# Reading a nanobody's interface with a halobacterial helix-turn-helix protein

The starting design is a 116-residue nanobody set against a helix-turn-helix domain-containing protein from Halobacteria. All structures and binding effects here are computed, and none has been measured.

Target: MVEIYEQEEASIDETDIQFAIDQGRGVKTEFYPTIPEDPKKLAITACALANNGGGQILLGVDRSGNKIGVDDSAIEEKAKEVLNQNLKRRLDRKYVSSTVEIGDSNIVLLMIDRYKKYPLTADGRFYIRHQDEDHLLNPHEVWELMNTSIGAMDSGEE

Starting nanobody: EVQLVESGGGLVQAGGSLRLSCAASGSISERSPIGWYRQAPGKQRVVVASIFGVGMPLYSNSVKGRFTISRDNAKNTVYLQMNSLKPEDTAVYYCWLINERLRRYWGQGTQVTVSS

Predicted complex (target, then binder):
Amino acid sequence: MVEIYEQEEASIDETDIQFAIDQGRGVKTEFYPTIPEDPKKLAITACALANNGGGQILLGVDRSGNKIGVDDSAIEEKAKEVLNQNLKRRLDRKYVSSTVEIGDSNIVLLMIDRYKKYPLTADGRFYIRHQDEDHLLNPHEVWELMNTSIGAMDSGEE
Amino acid sequence: EVQLVESGGGLVQAGGSLRLSCAASGSISERSPIGWYRQAPGKQRVVVASIFGVGMPLYSNSVKGRFTISRDNAKNTVYLQMNSLKPEDTAVYYCWLINERLRRYWGQGTQVTVSS
């Protein structure tokens, strides 16, 4: 007996990629043609998104939203390694990643959840997404973020 | 292992409102991406709205400002409030989720028809 009615097993697909592209670069979305020359920039973006409500990152999309593609799945694994090594307080899964083949191109989608209890750091610093930029917080802004995060904790868990 | 059942579709006049519900059986992680597709006759399926974890919702540009996605974790239910409906919103609407093993599930869909 099958209580689960699953017509097709599929993960993230091109409709999710187009949805992300259509968001445009901004508070919730960033595009990279590939992993940056300084890979820590990717972690900074993930940190900034997580500190401002979560969001998503596309690899294989230029700044104008054109699909230019990346190499195969090795890029996804390298991106995961960068995030896992550079984001502090990763006690549970804070992102979902997937590589989607579209035509002859591969595009990587990283879905970044909001921090749960405490804001994240990247490379020892706090960032918050502001419009289409990853804003480095000064000490007063860090104080504000910490006070807001403590008061805004949903369930008080963790 | 997760079953999704959509409801709340129907026929409505342009400018009207509908609220879709998606009841999930089984355990849904708070962090699972959850959302809605729609598919109009002869067209490709498109994502309408999504929530990832406890983050802010995302919407397609065609529905932004008119539709609101929400979830009630206590009831294991996801909603799509659709206001200011237009004939081009006519489609079968599917809720979906992606589990922690990156497998996507969706239900049978619910028809929404917006008449002029």

Residues are numbered sequentially along each chain, without an antibody scheme.

The binder's Pro33 (CDR1) and Phe52 (CDR2) rest on target strand residues Val96 and Met111. Its Val47 (framework) and Leu58 (CDR2) cover Phe19 on a target helix, while Arg45 (framework) and Arg104 (CDR3) form salt bridges with target Asp13 and Asp16. Each variant edits the template, the best design so far, and is compared with it.

## 1. How does P33G + S50T + N99R fare?

It ranks worse. In CDR2, Thr50 sits more firmly against target Phe19, but Gly33 loses proline's contact with target Val96 and Met111, and Arg99 in CDR3 finds no steady partner. The pose shifts, possibly because glycine loosens CDR1.

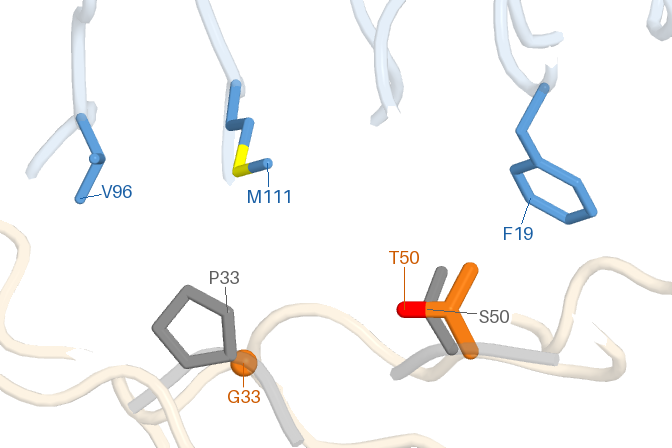
P33G and S50T near target Phe19, Val96 and Met111, with old side chains gray, new ones orange and target residues blue. In every panel, a dashed line is a polar contact in that particular model; the text counts only contacts that most of the models share.

## 2. What happens with S50E + E100L?

It scores far below the template, and no reliable complex emerges. The binder's Ser50 only grazed target Phe19, as Glu100 in CDR3 did target Arg93. A negative charge beside the hydrophobic ring may be costly, though neither edit is isolated.

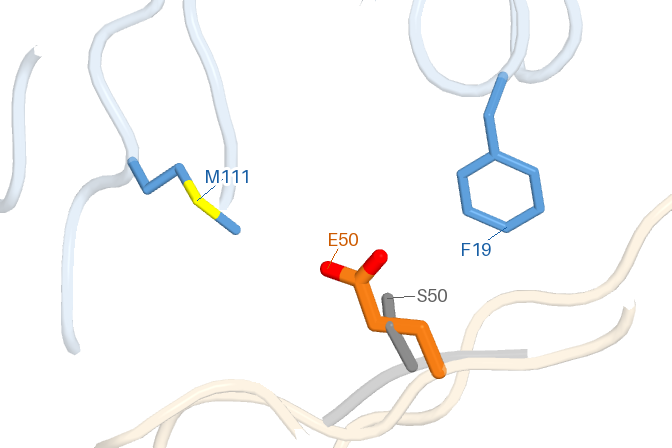
S50E beside target Phe19 and Met111.

## 3. What does L58N + R104N + Y105T do?

It is predicted to be severely damaging, leaving the binder's placement uncertain. In the template, Leu58 meets target Phe19 and Lys28, Arg104 pairs with target Asp16, and Tyr105 lies against target Glu6. Replacing all three with small, neutral, polar residues probably sacrifices both packing and charge attraction.

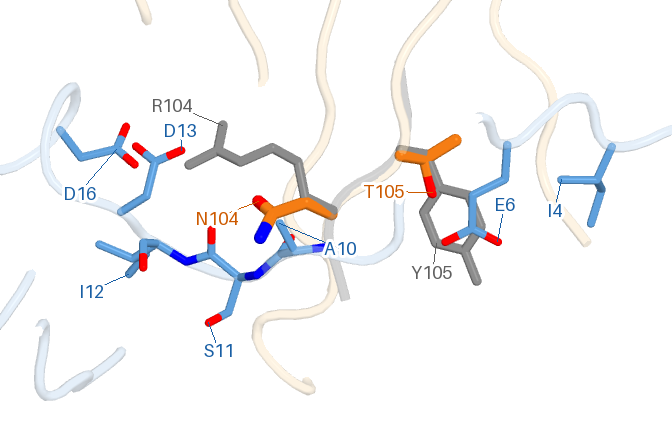
R104N and Y105T, laid onto the template's pose, near target Glu6, Ala10 and Asp16.

## 4. Where does G55D + M56N rank?

It ranks better and becomes the template. In CDR2, Asp55 forms a salt bridge with target Arg114, where glycine had little contact. Asn56 nestles against target Gly54, giving up methionine's contact with target Lys28 and backbone hydrogen bond to target Gly53. The new charge pair may help, but the edits share the credit.

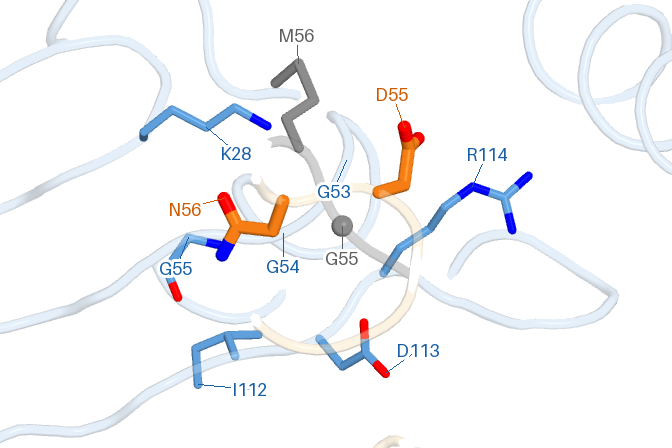
G55D and M56N near target Lys28, Gly53, Gly54 and Arg114.

## 5. What follows from R31S + V54L + Y59W?

Predicted affinity decreases sharply, with no dependable pose. Arg31 in CDR1 lay against target Arg93. In CDR2, Val54 brushed target Asp113, and Tyr59 hydrogen-bonded to target Gln23 through its backbone. Added bulk at 54 or 59 could interfere, but the cause is unresolved.

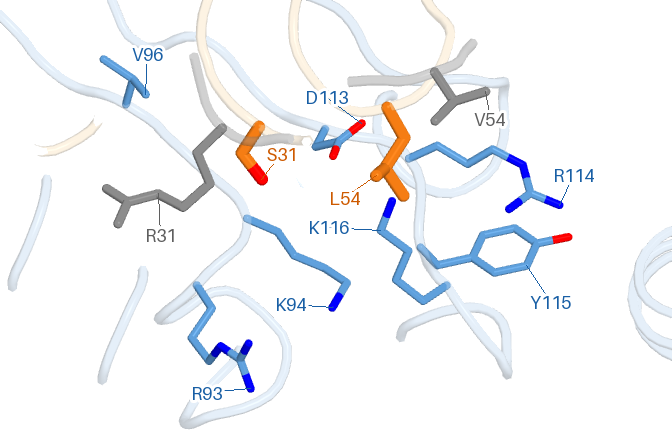
R31S and V54L, laid onto the template's pose, near target Arg93, Lys94 and Asp113.

## 6. How does P33R + L102N compare?

It comes out ahead in the prediction and is carried forward. In CDR3, Leu102 only skimmed the target strand, whereas Asn102 hydrogen-bonds to target Ser98 and the backbone of Ser97. An amide plausibly suits these polar groups. Arg33 touches target Met111 more lightly than proline did, and its contribution is unclear.

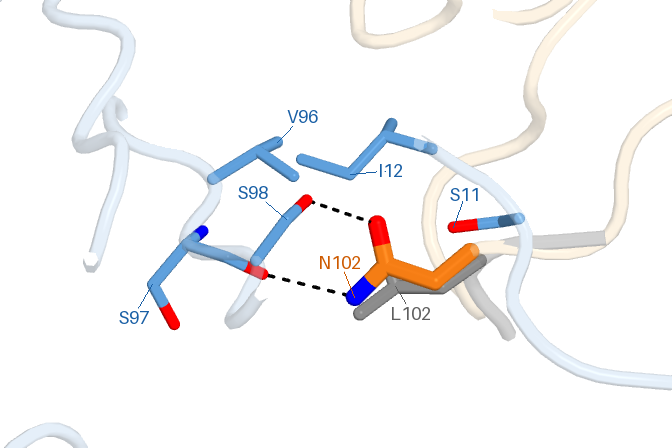
L102N beside target Val96, Ser97 and Ser98.

## 7. What is the effect of N56S + Y59L?

The variant scores below the template. Ser56 hydrogen-bonds to the backbone of target Gly53, which asparagine only brushed, and Leu59 keeps the backbone bond to target Gln23. These contacts do not explain the decline.

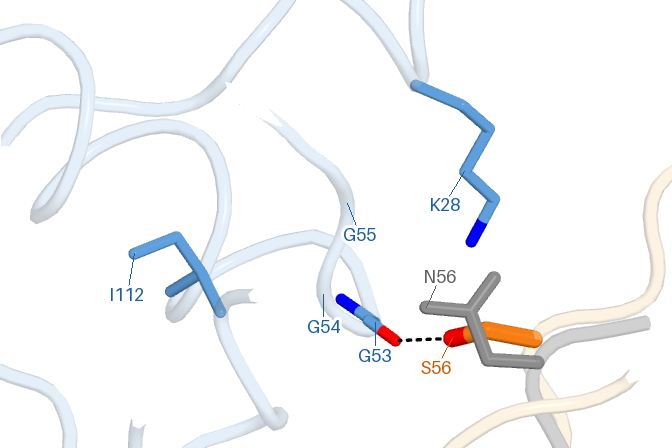
N56S near target Lys28, Gly53 and Gly54.

## 8. How does N56Q + R104T turn out?

It ranks far worse and yields no trustworthy pose. Gln56 lengthens a side chain close to the target's Gly53–Gly55 stretch, while Thr104 cannot reproduce arginine's salt bridge with target Asp16. Losing that charge is a plausible cause, as in variant 3.

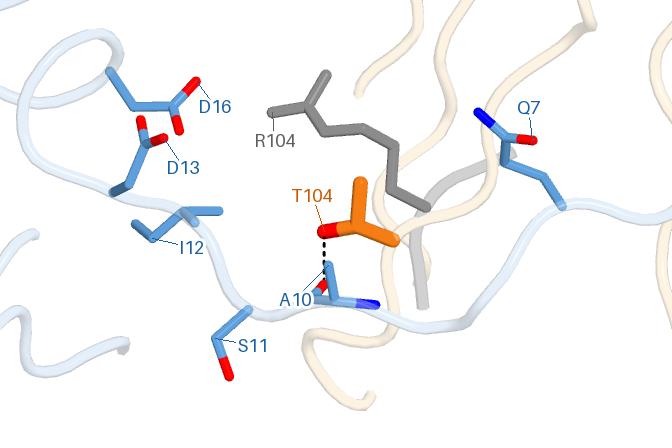
R104T near target Ala10, Asp13 and Asp16.

## 9. What does R31F + Y59N bring?

Predicted affinity decreases. Phe31 leans on target Lys94, replacing arginine's glancing contacts nearby, and Asn59 retains the backbone bond to target Gln23. The contacts offer no clear reason, though tyrosine may support the binder's own structure.

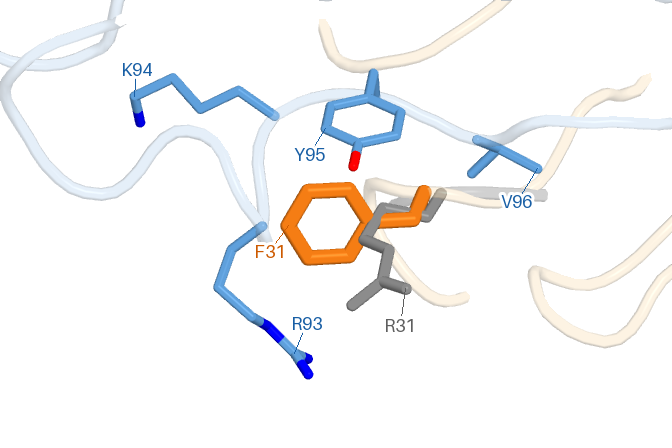
R31F near target Arg93, Lys94 and Val96.

## 10. Where does D55N + R103H land?

It is predicted to be tolerated, ranking about level, and the template stays. Asp55 has no steady contact in this template's model, and Asn55 merely brushes target Lys28 and Gly53. In CDR3, His103 rests against target Glu8, which arginine hardly reached. Neither original charge appears essential here.

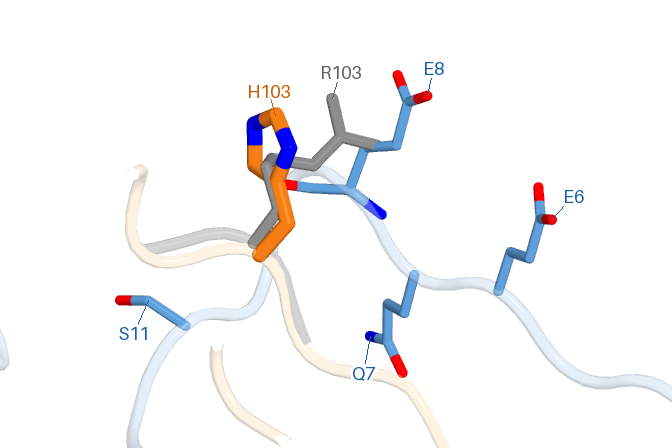
R103H near target Glu6, Gln7 and Glu8.

## 11. What about D55N + R104Y?

This pair comes out behind in the prediction. Asn55 again makes little contact. Tyr104 lies against target Ala10 and bonds to it backbone to backbone, but the salt bridge with target Asp16 is gone. Since D55N was tolerated in variant 10, losing arginine is the likelier cause.

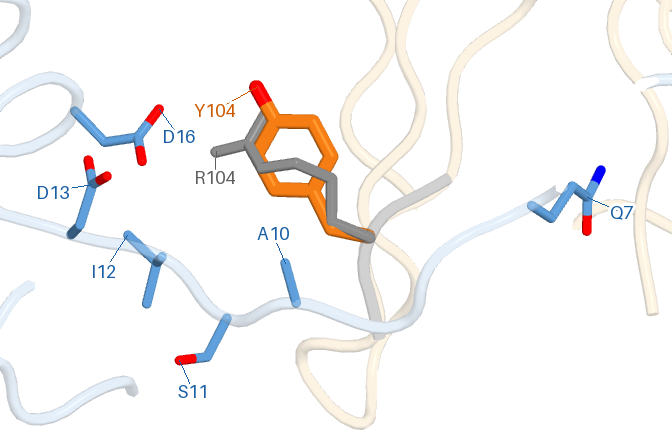
R104Y near target Ala10, Asp13 and Asp16.

## 12. How does Y59Q + Y105A perform?

It ranks worse. Gln59 preserves the backbone bond to target Gln23, and Ala105 loses only a faint touch on target Tyr5. So small a change at the interface suggests that one or both tyrosines may help shape the binder itself.

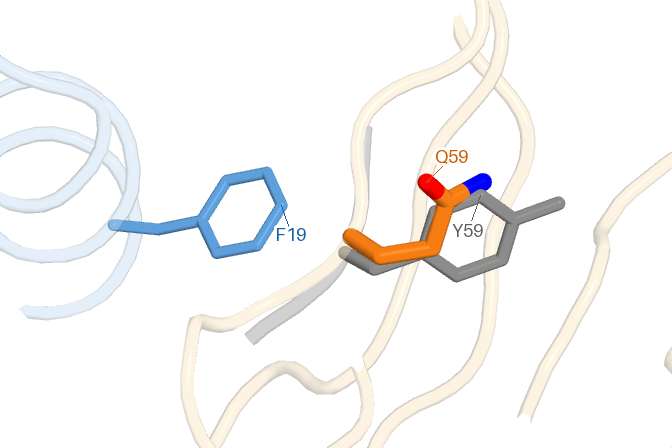
Y59Q with target Phe19.

## 13. What results from R33Y + D55S + N102L?

The combination is predicted to be damaging. Tyr33 settles against target Met111, and Ser55 picks up light contacts around target Lys28. Leu102, however, cannot make asparagine's hydrogen bonds to target Ser97 and Ser98, a loss that may outweigh the added packing.

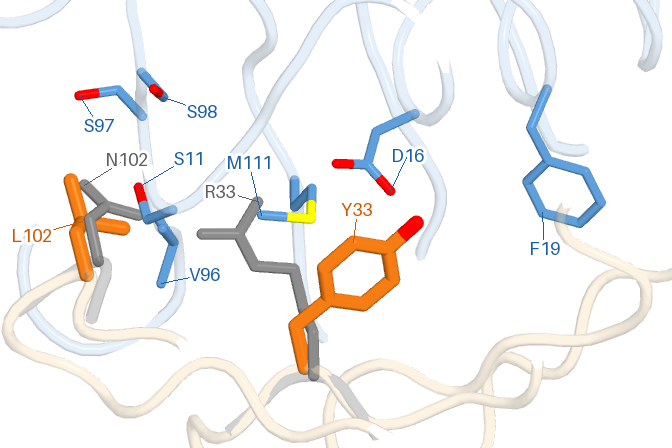
R33Y and N102L near target Val96, Ser97, Ser98 and Met111.

## 14. How does F52N + N102L rank?

It scores far below the template. Leu102 reaches target Val96 but again forfeits the serine hydrogen bonds. Asn52 abandons phenylalanine's packing across target Val96, Met111, Ile112 and Asp113. The steeper fall than in variant 13 suggests that this largely hydrophobic patch needs the ring.

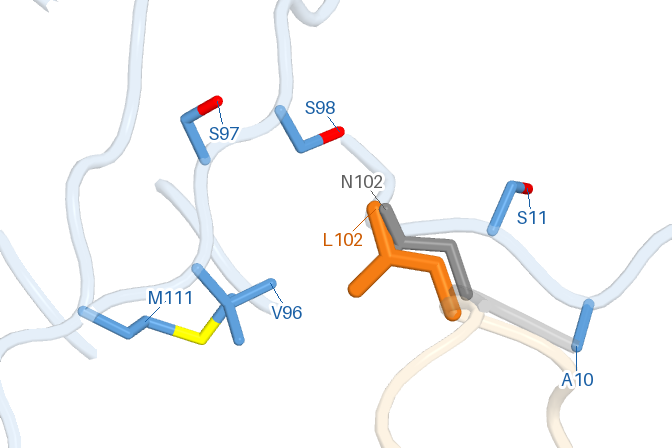
N102L near target Val96, Ser97 and Ser98.

## 15. What comes of F52M + D55Q + R103Q?

Predicted affinity decreases. Met52 keeps only target Met111 among phenylalanine's partners. Gln55 grazes target Lys28, and Gln103 gains a backbone bond with target Ala10. Positions 55 and 103 accepted changes in variant 10, so reduced coverage by the flexible methionine is the leading suspect.

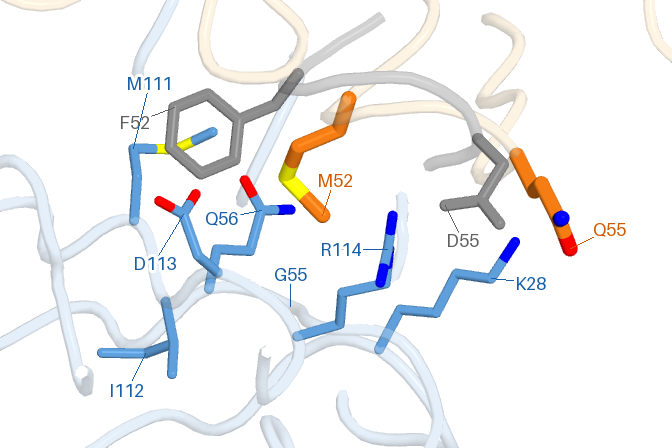
F52M and D55Q near target Lys28, Met111, Ile112 and Asp113.

## 16. What does E30D + R31L + L58Y do?

It is predicted to be advantageous and becomes the template. In CDR1, Asp30 keeps glutamate's salt bridge with target Lys116, while Leu31 fits against target Lys94 and Val96 where arginine made only light contact. Tyr58 retains leucine's contacts with target Phe19, Gln23 and Lys28, adding Gln56 and a hydrogen bond to the Lys28 backbone. Fuller packing at both sites may explain the gain.

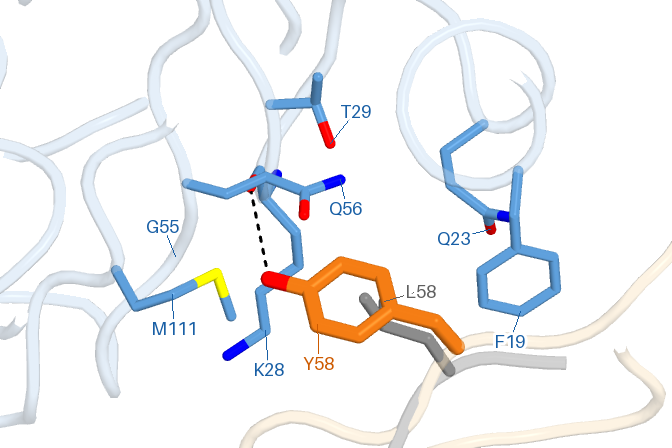
L58Y among target Phe19, Gln23, Lys28 and Gln56.

## 17. How does F52L + Y58P fare?

It falls far behind in the prediction, without a credible pose. Both edits remove rings with broad contacts, Phe52 around target Met111 and Tyr58 around target Phe19. Proline also constrains the backbone and could distort CDR2.

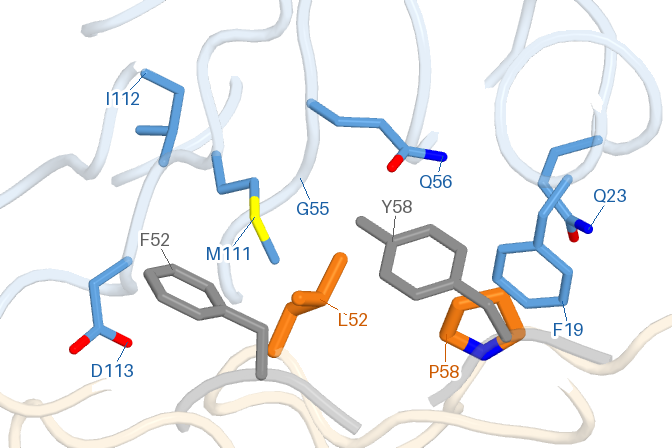
F52L and Y58P near target Phe19, Gln23, Met111 and Ile112.

## 18. What happens with L31D + Y58L?

It ranks far worse. Asp31 loses target Val96 and pairs with target Lys116, but sits near the like charge of target Asp113, and the binder's Asp30 loses its salt bridge. Leu58 gives up target Gln56 and the hydrogen bond to target Lys28. Earlier templates carried Leu58, so the misplaced charge probably adds to the damage.

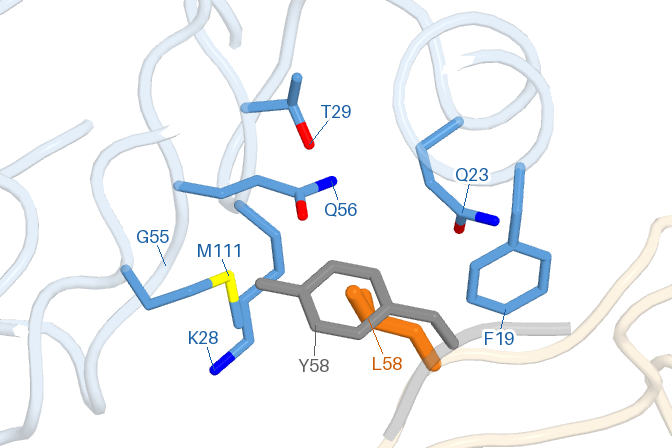
Y58L among target Phe19, Gln23, Lys28 and Gln56.

## What this target wants from a binder

The best design is variant 16, carrying E30D + R31L + P33R + G55D + M56N + L58Y + L102N. It ranks far better than the start, and its interface is predicted with confidence.

Final nanobody: EVQLVESGGGLVQAGGSLRLSCAASGSISDLSRIGWYRQAPGKQRVVVASIFGVDNPYYSNSVKGRFTISRDNAKNTVYLQMNSLKPEDTAVYYCWLINERNRRYWGQGTQVTVSS

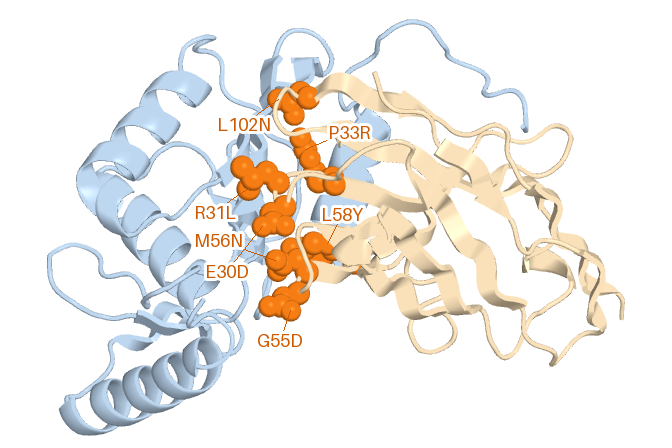
The final complex, with the target pale blue, the binder pale orange and side chains that differ from the start as orange spheres.

The predictions favor two aromatic anchors on the binder: Phe52 over target Val96 and Met111, and Tyr58 between target Phe19 and Lys28. Hydrophobic Leu31 extends the packing to target Lys94.

Around these, they favor polar partners. The binder's Asn102 and Arg33 hydrogen-bond to target Ser98 in the final model, and Asn56 bonds to the target's glycine-rich stretch. Its Arg104 and Arg45 meet target Asp16 and Asp13, while Asp30 and Asp55 meet target Lys116 and Arg114. Binder positions 55 and 103 seem to allow some variation.

Most edits were tested only in groups, so individual preferences remain inferences. With that caution, the predictions favor keeping the binder's Tyr59 and avoiding an uncharged residue at 104, a non-aromatic one at 52, leucine at 102, proline at 58, and an acid at 31 or 50.